# Antibody Fv mutations against Clostridium ferrous iron transport protein A

Target, ferrous iron transport protein A from Clostridium: MQSLAKVQAGESCEIKWMFGNADVMNFLERYGIKEGSRIRVLGRVLDGLIIGNGKVRLALGDEVAERIQV

Starting Fv, with its heavy chain (HC) and light chain (LC) each numbered sequentially: VH: EVQLQQSGGELAKPGASVKMSCKSSGYDLGKGAMHWAKQAAGAGLEWIGYINASIRLIAYNAAFKGKATLAADKSSSTAYMAAAALTSEDSAVYYCAREDLNGESYWGQGTTLTVSS VL: DVLMTQAPLTLPVSLGDQASISCRSSQALVDKKGNILLEWYLQKPGQSPALLIYKASNRFSGVPDRFSGSGSGTDFTLKISRVEAEDLGVYYCFQDHEGPFTFGGGTKLEIK

Modelled complex:
């Protein structure tokens, strides 16, 4: 199990668990980003990364991504 | 009372880029949290994406991949949407909409983009 | 994507009539808390969309009580008990349950 923030671009993974601010977690869930979700890291940006599930793309800061375990 | 003031209409040539703004006044939501939607002439509404700069989160509809870029300036409570590589299919009214703490939404007046042929 | 299908596409009415607009989603819109994440908007001619109903049945502030929303599962209805001239325009349903968020195709309410 590793932090999402360390996953290489191009790789797909399953979210095992998440923690953090409830508003952030609720927002992510509305976009299908929750425990059990399959996502792909699409690229990296300064201090963050871009993930997607084929329908939606999310740009996450490293501090959010660090709280997501895959 | 949230008020959203969008930038003025744009006329652009094919292949160009434009950047439009949406300034919020009021205190229901955090700085720069904004949804964006597109409405082509005579057509329905299409959700483009969402930006919340306070929590560093941007979400895009994959249908706008490579087309739209969202940004925000927290200090001025202004959100931005840029559209690149314009074609006539990008001609539309673009709306910003702000979600309050109860999940209710408020819409700006729209920015009309016309891409010449 | 969640497909949102409205019916009818055009609804001609006389002032004072009851109007009923249907919206069907391709999947349920209920979150874990039991909220139905469906909204109704009215876009009057020349104006931006305005929120009427959120969470399927709650009227937004200032919306007259002649507007009511109902439904569950995948079938939702907006009713107007007595249509007034200010109610004319295009009605959209909208889901924010699963991204990408999607609108219905619209229902134009017009005088016959």
């Amino acid at each position: 199990m590793q932090s999402l923030a360390k996953v290489q671009a191009g790789e797909s993974c399953e979210i095992k668990w998440m923690f953090g601010n409830a508003d952030v977690m609720n927002f992510l869930e509305r976009y299908g980003i929750k425990e059990g979700s399959r996502i792909r890291v699409l690229g990296r940006v300064l201090d963050g990364l871009i993930i997607g599930n084929g329908k939606v793309r999310l740009a996450l800061g490293d501090e959010v991504a660090e709280r997501i375990q895959v | 009372e949230v008020q959203l003031q969008q930038s003025g209409g744009e006329l652009a040539k094919p292949g160009a880029s434009v950047k439009m703004s949406c300034k919020s006044s009021g205190y229901d939501l955090g700085k720069g949290a904004m949804h964006w939607a597109k409405q082509a002439a005579g057509a329905g509404l299409e959700w483009i994406g969402y930006i919340n700069a306070s929590i560093r989160l941007i979400a895009y509809n994959a249908a706008f991949k490579g087309k739209a870029t969202l940004a925000a300036d927290k200090s001025s409570s202004t959100a931005y949407m840029a559209a690149a590589a314009l074609t006539s299919e990008d001609s539309a009214v673009y709306y910003c909409a702000r979600e309050d703490l109860n999940g209710e939404s408020y819409w700006g007046q729209g920015t009309t983009l016309t891409v010449s042929s | 994507d969640v497909l949102m299908t409205q019916a009818p596409l055009t609804l001609p009415v006389s002032l004072g009539d009851q109007a009923s607009i249907s919206c069907r989603s391709s999947q349920a819109l209920v979150d874990k808390k039991g909220n139905i994440l469906l909204e109704w908007y009215l876009q009057k001619p020349g104006q931006s969309p305005a929120l009427l109903i959120y969470k399927a049945s709650n009227r937004f502030s200032g919306v007259p009580d002649r507007f009511s929303g109902s439904g569950s599962g995948t079938d939702f209805t907006l009713k107007i008990s007595r249509v007034e001239a200010e109610d004319l325009g295009v009605y959209y349903c909208f889901q924010d349950h699963e991204g990408p968020f999607t609108f219905g195709g619209g229902t134009k309410l017009e005088i016959k």

All structures and binding outcomes reported here were computed, not measured.

## 1. HC R56->K + LC P100->A

HC R56, in CDR-H2, formed salt bridges with target D47 and E63 and a backbone hydrogen bond with target G61. LC P100, in CDR-L3, packed against target K55 and V56. Predicted affinity was essentially unchanged, so the starting design was kept. The lysine retained the D47 and G61 bonds but lost E63, and the alanine only grazed the target. The lost contacts appeared dispensable in this combination.

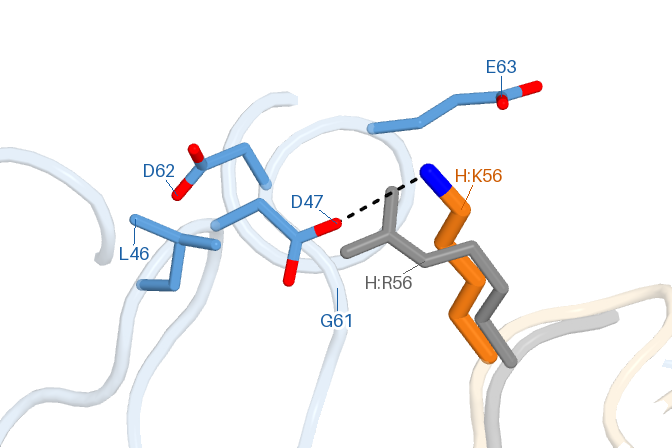
HC R56->K near target D47, G61 and E63, with the old side chain gray, the new one orange and target residues blue. The close-ups each come from a single predicted structure, whose polar contacts are dashed; the description keeps to bonds found in a majority of the models.

## 2. HC Y50->F + HC I58->P

In CDR-H2, Y50 rested on target F27, while I58 made a backbone hydrogen bond with target A59. The candidate was predicted to bind worse and was dropped. It yielded no reliable pose. Proline lacks an amide hydrogen and may have disrupted pairing with the target strand, although loss of the tyrosine hydroxyl could also have contributed.

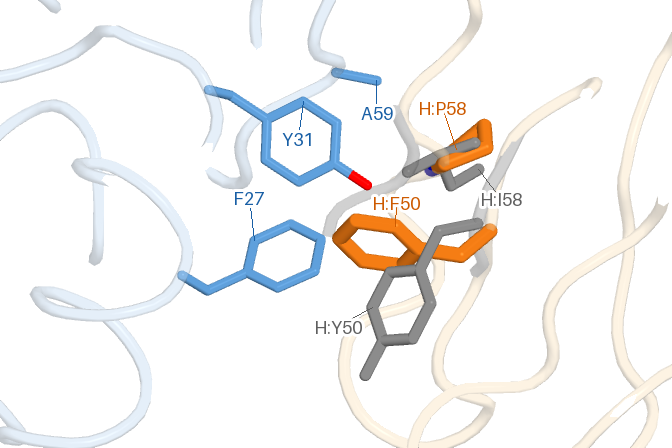
HC Y50->F + HC I58->P overlaid on the earlier pose, with target F27, Y31 and A59.

## 3. HC Y50->R + HC A59->G + LC F101->L

All three original residues touched one target helix: HC Y50 at F27, HC A59 at F27 and Y31, and LC F101 at R30 and Y31. Computed binding held steady, and the mutations were not retained. The arginine packed on F27 and Y31 but brought positive charge close to target R30, while the glycine and leucine made little contact. New packing by HC N52, I55 and L57 may have offset these drawbacks.

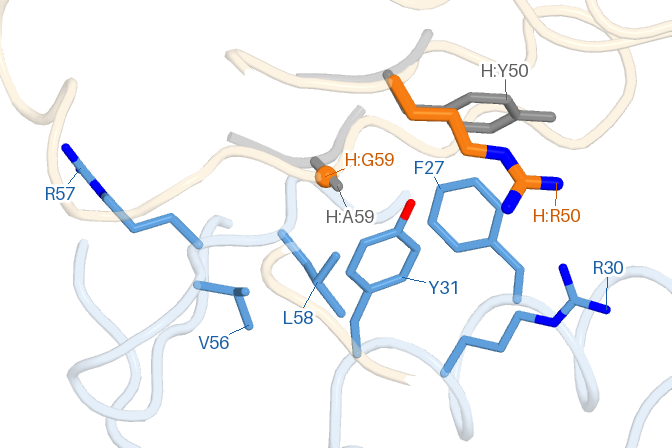
HC A59->G + HC Y50->R beside target F27, R30 and Y31.

## 4. LC P100->D + LC F101->Y

These CDR-L3 neighbors lay against the target, P100 on K55 and V56 and F101 on R30 and Y31. Predicted affinity fell, and the pair was discarded. The complex could not be modelled with confidence. Placing a charge against target V56 or freeing a loop stiffened by proline might have been costly, but neither mutation was tested alone.

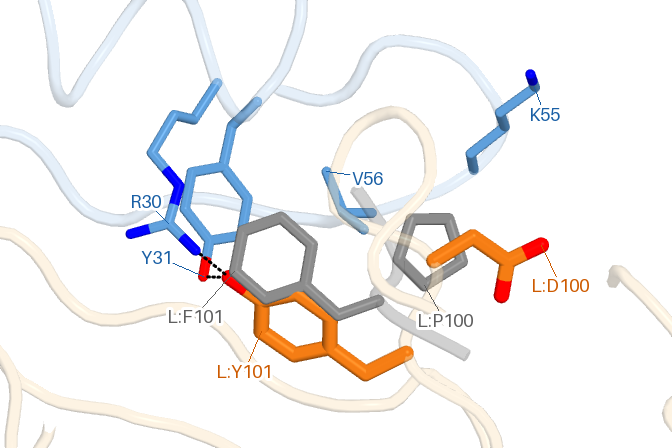
LC F101->Y + LC P100->D with target R30, Y31, K55 and V56.

## 5. HC R56->W + LC D96->Q + LC P100->Y

HC R56 paired with target D47 and E63, LC D96 paired with target R30, and LC P100 contacted target K55 and V56. Computed binding went down, leaving the starting design in place. No dependable pose emerged. The mutations removed charged partners on both chains and added bulky rings, either of which could explain the decline.

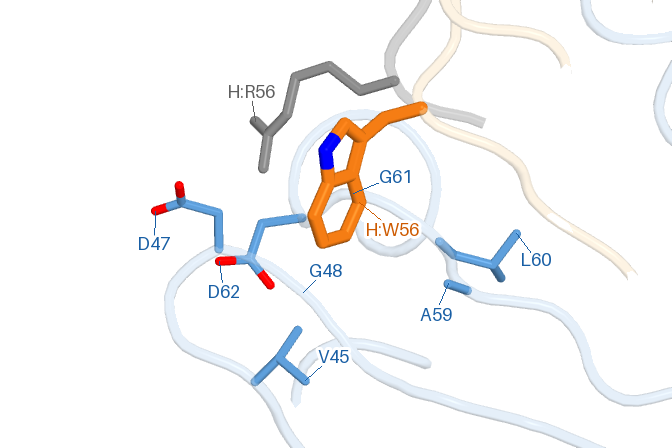
HC R56->W near target D47, G61 and D62.

## 6. HC I55->Y + LC E98->D

HC I55, in CDR-H2, packed on target V24, whereas LC E98 only brushed target R30 and K55. This candidate was predicted to bind better and became the best design so far. The tyrosine kept the V24 contact and also packed against and hydrogen-bonded to target N21. The aspartate remained peripheral. The tyrosine's added reach and hydroxyl offered a plausible explanation, though its effect was not isolated.

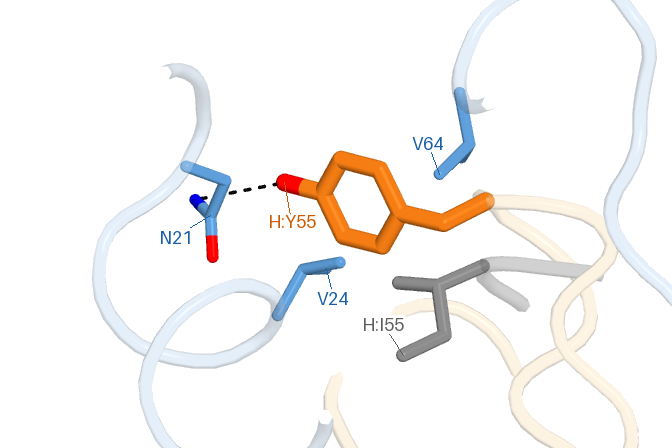
HC I55->Y with target N21, V24 and V64.

## 7. HC Y50->M + HC Y55->K

HC Y50 contacted target F27, and the newly introduced HC Y55 engaged target N21 and V24. Predicted affinity stayed about level with that of candidate 6, which was kept. The methionine packed on both F27 and Y31 of the target, while the lysine lost N21 and scarcely reached V24. Gains and losses may have cancelled, or the N21 bond may have mattered little.

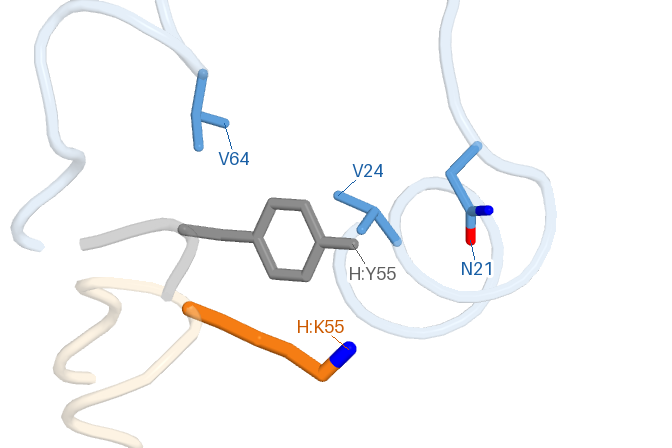
HC Y55->K beside target N21, V24 and V64.

## 8. HC Y50->W + LC P100->A

In the best design so far, HC Y50 lay on target F27 and LC P100 on target V56. Computed binding went down sharply, and the candidate was set aside. Its pose was uncertain. Because the same alanine had been tolerated in candidate 1, suspicion fell mainly on the tryptophan, whose rigid double ring may have crowded the target helix.

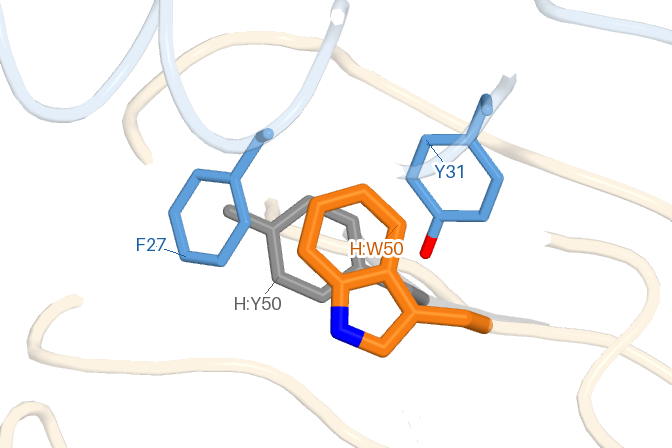
HC Y50->W next to target F27 and Y31.

## 9. HC Y50->W + HC R56->W + LC L37->F

HC Y50 packed on target F27, HC R56 bonded to target D47 and G61, and LC L37, in CDR-L1, lightly touched target R30. The combination was predicted to bind worse than candidate 6 and was not pursued. The model gave no trustworthy placement. Each tryptophan had already appeared in a candidate with lower predicted affinity, consistent with crowding at HC 50 or loss of a useful charge at HC 56.

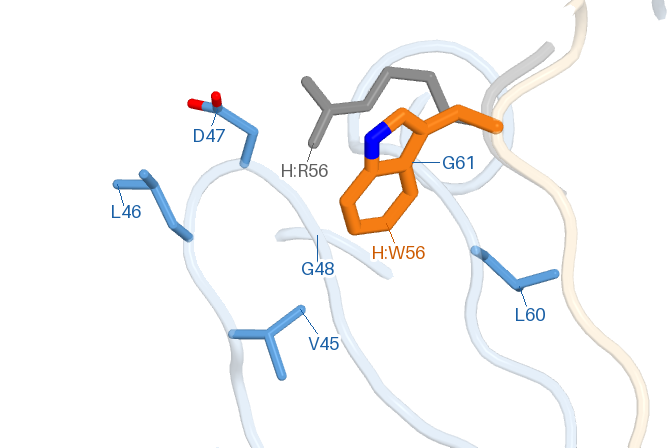
HC R56->W among target L46, D47 and G61.

## 10. HC L57->N + LC L37->I + LC G99->L

HC L57 packed against target V24 and F27. LC L37 grazed target R30, and LC G99 hydrogen-bonded to that residue backbone to backbone. Predicted affinity fell steeply, so candidate 6 remained the best design so far. No pose was well supported. A polar asparagine probably suited the hydrophobic patch poorly, and leucine may not have fitted where glycine approached the helix so closely.

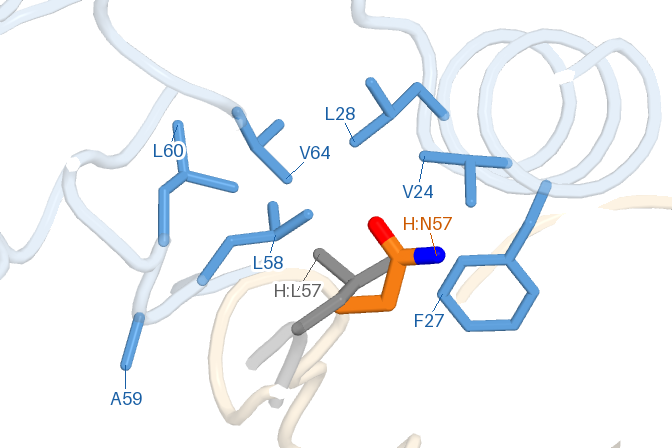
HC L57->N overlaid on the earlier pose, with target V24, F27, L60 and V64.

## 11. HC R56->V + HC I58->M

Both original residues made backbone hydrogen bonds along a target strand, HC R56 with G61 and HC I58 with A59. R56 also formed a salt bridge with target D47. Computed binding went down, and neither mutation was kept. The binding geometry was unresolved. Valine, like tryptophan but unlike the tolerated lysine, could not pair with D47, while methionine may have favored an extended backbone less than isoleucine did.

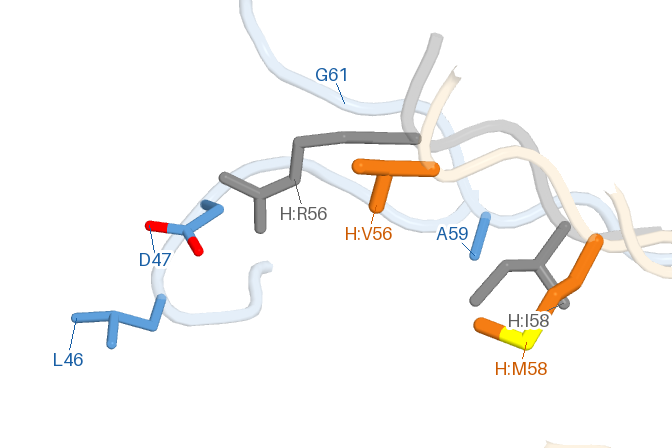
HC R56->V + HC I58->M with target D47, A59 and G61.

## 12. HC Y50->E + LC F101->H

HC Y50 and LC F101 packed on target F27 and Y31, respectively. Predicted affinity rose markedly, making this the best design so far. The glutamate packed on both rings, formed a salt bridge with target R30 and hydrogen-bonded to Y31. The histidine packed on R30 and Y31 and also hydrogen-bonded to Y31. Elsewhere, LC D96 lost its R30 salt bridge and HC Y55 gained a hydrogen bond to target D23. Supplying polar partners for R30 and Y31 while preserving packing probably accounted for the gain, which belonged to the pair jointly.

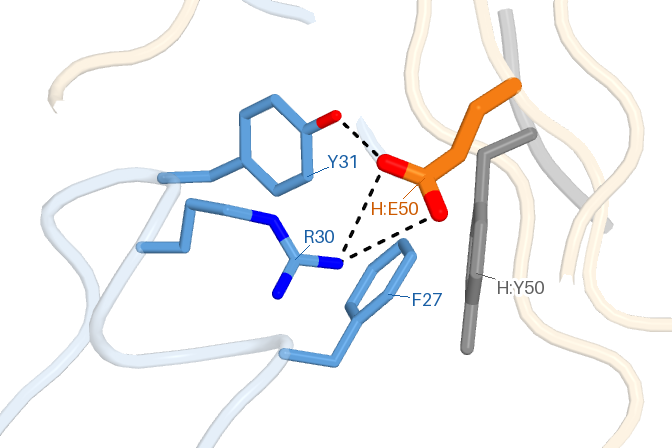
HC Y50->E with target F27, R30 and Y31.

## 13. HC L57->F + HC I58->F

HC L57 sat among target V24, F27 and V64, and HC I58 packed on and bonded to target A59. The candidate was predicted to bind much worse than candidate 12 and was dropped. Both phenylalanines preserved those contacts, and HC F57 added target L60. However, HC R56 lost its bonds to target G61 and E63, and HC Y60 lost its packing on target R57. The larger rings may have displaced the neighboring residues.

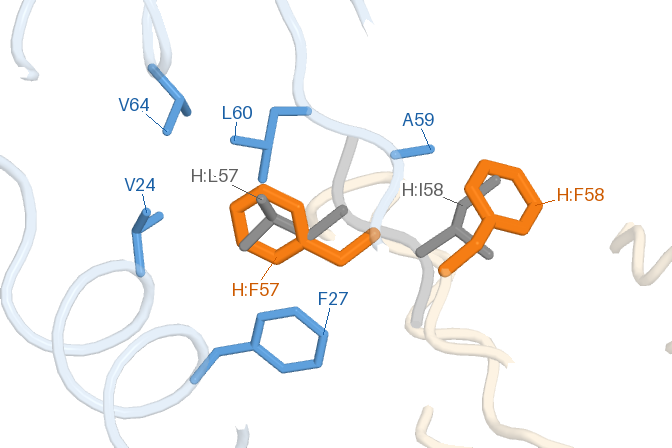
HC L57->F + HC I58->F against target V24, F27, A59, L60 and V64.

## 14. HC A33->G + HC N52->Y + LC D96->L

Neither HC A33, in CDR-H1, nor HC N52, in CDR-H2, contacted the target consistently, and LC D96 now only skimmed target R30. Computed binding went up, and all three mutations were carried forward. The tyrosine hydrogen-bonded to target D23 and packed on D23 and F27. The glycine made no stable contact, and the leucine stayed marginal. Wider coverage of the helix was the likeliest cause, although indirect effects of the other two mutations could not be excluded.

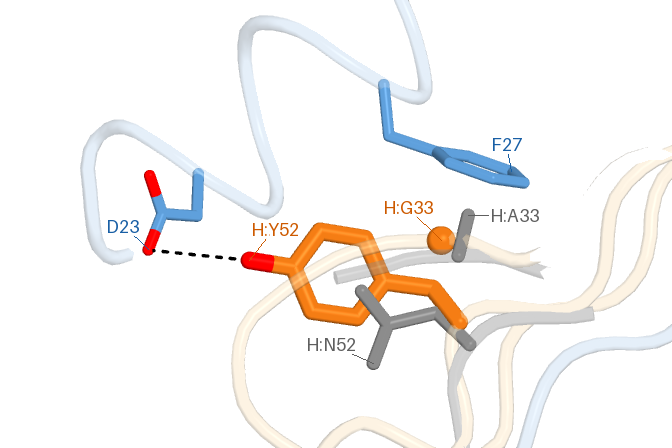
HC N52->Y + HC A33->G with target D23 and F27.

## 15. HC A59->I + LC G99->F + LC H101->F

HC A59 packed on target F27 and Y31, LC G99 bonded to the backbone of target R30, and LC H101 contacted R30 and hydrogen-bonded to Y31. Predicted affinity fell far below that of candidate 14, which was retained. The isoleucine additionally reached target V56 and L58, and LC F99 packed on target Y31 and V56. However, both LC hydrogen bonds disappeared, as did the one between HC Y52 and target D23. The added packing apparently could not compensate for the polar losses.

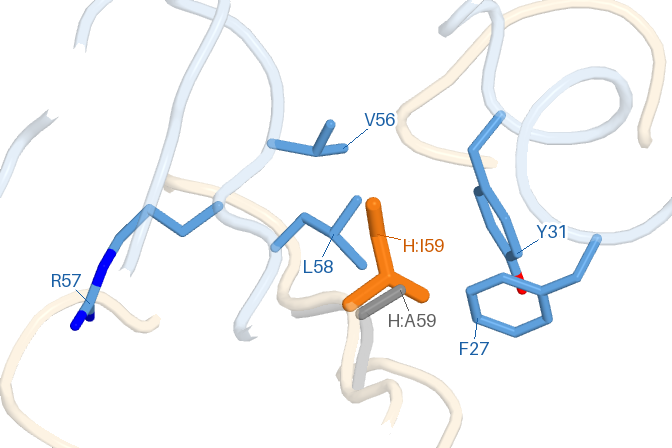
HC A59->I among target F27, Y31, V56 and L58.

## 16. HC L57->W + LC G99->T

HC L57 occupied the patch formed by target V24, F27 and V64, while LC G99 supplied the backbone bond to target R30. Computed binding went down substantially, and the mutations were rejected. No convincing pose was obtained. Every replacement at either position had accompanied a large predicted loss, suggesting tight steric limits, though none was made singly.

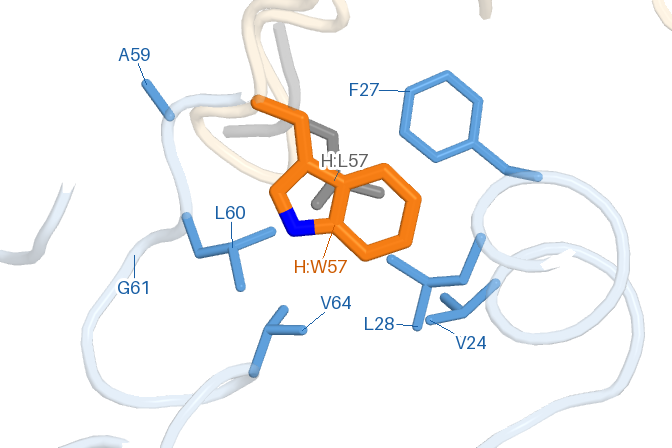
HC L57->W near target V24, F27, L60 and V64.

## 17. LC K32->S + LC F60->L + LC H97->S

LC K32, in CDR-L1, formed a salt bridge with target E29. LC F60 had no lasting target contact, and LC H97 hardly touched target R30. The candidate was predicted to bind about as well as candidate 14 and did not replace it. LC S32 hydrogen-bonded to E29, and LC D98 gained a salt bridge with target K55, possibly making up for the lost charge pair. The other two new residues contributed little or no contact.

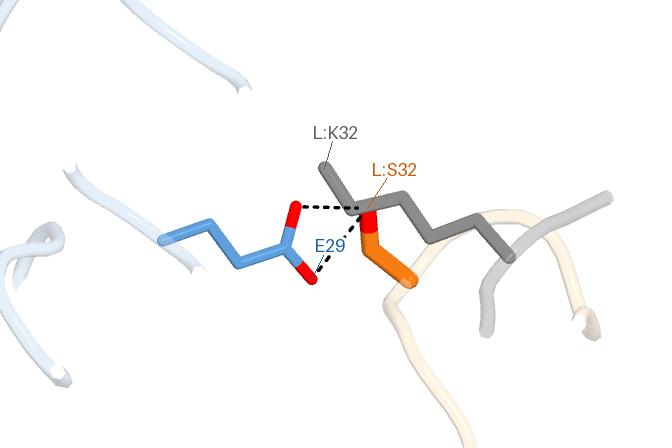
LC K32->S beside target E29.

## Final design and target preferences

Candidate 14 was the best overall, with a confidently modelled interface and far higher predicted affinity than the start. It carried HC A33->G + HC Y50->E + HC N52->Y + HC I55->Y + LC D96->L + LC E98->D + LC F101->H.

Final sequence: VH: EVQLQQSGGELAKPGASVKMSCKSSGYDLGKGGMHWAKQAAGAGLEWIGEIYASYRLIAYNAAFKGKATLAADKSSSTAYMAAAALTSEDSAVYYCAREDLNGESYWGQGTTLTVSS VL: DVLMTQAPLTLPVSLGDQASISCRSSQALVDKKGNILLEWYLQKPGQSPALLIYKASNRFSGVPDRFSGSGSGTDFTLKISRVEAEDLGVYYCFQLHDGPHTFGGGTKLEIK

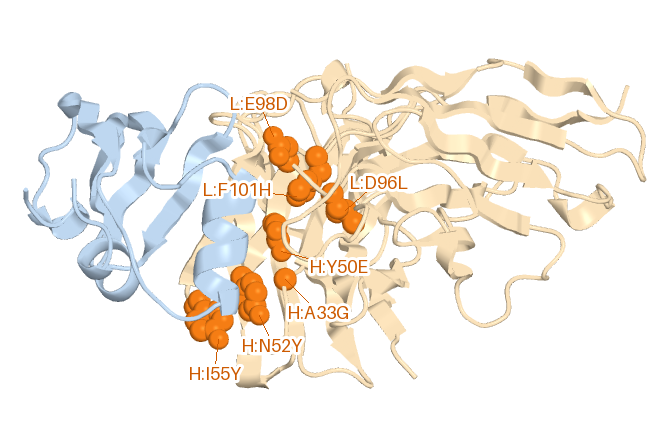
The final complex, with the target pale blue, the binder pale orange and side chains that differ from the start as orange spheres.

The predictions favored a binder that combined packing with polar bonds along the target helix. Glutamate at HC 50 and histidine at LC 101 together served target R30 and Y31, while tyrosines at HC 52 and 55 covered target N21, D23, V24 and F27. Leucine at HC 57, alanine at HC 59 and framework HC W47 completed the packing, and glycine at LC 99 allowed a backbone bond to target R30.

The other anchor was backbone pairing of HC R56, I58, Y60 and A62 with target G61, A59, R57 and K55, respectively. A positive side chain at HC 56 was favored opposite target D47, whereas LC 32 tolerated serine in place of lysine.

Because mutations were always combined, the warnings applied to positions only by inference. The predictions argued against tryptophan at HC 50, uncharged residues at HC 56, polar or aromatic replacements at HC 57, proline or added bulk at HC 58, and any side chain at LC 99.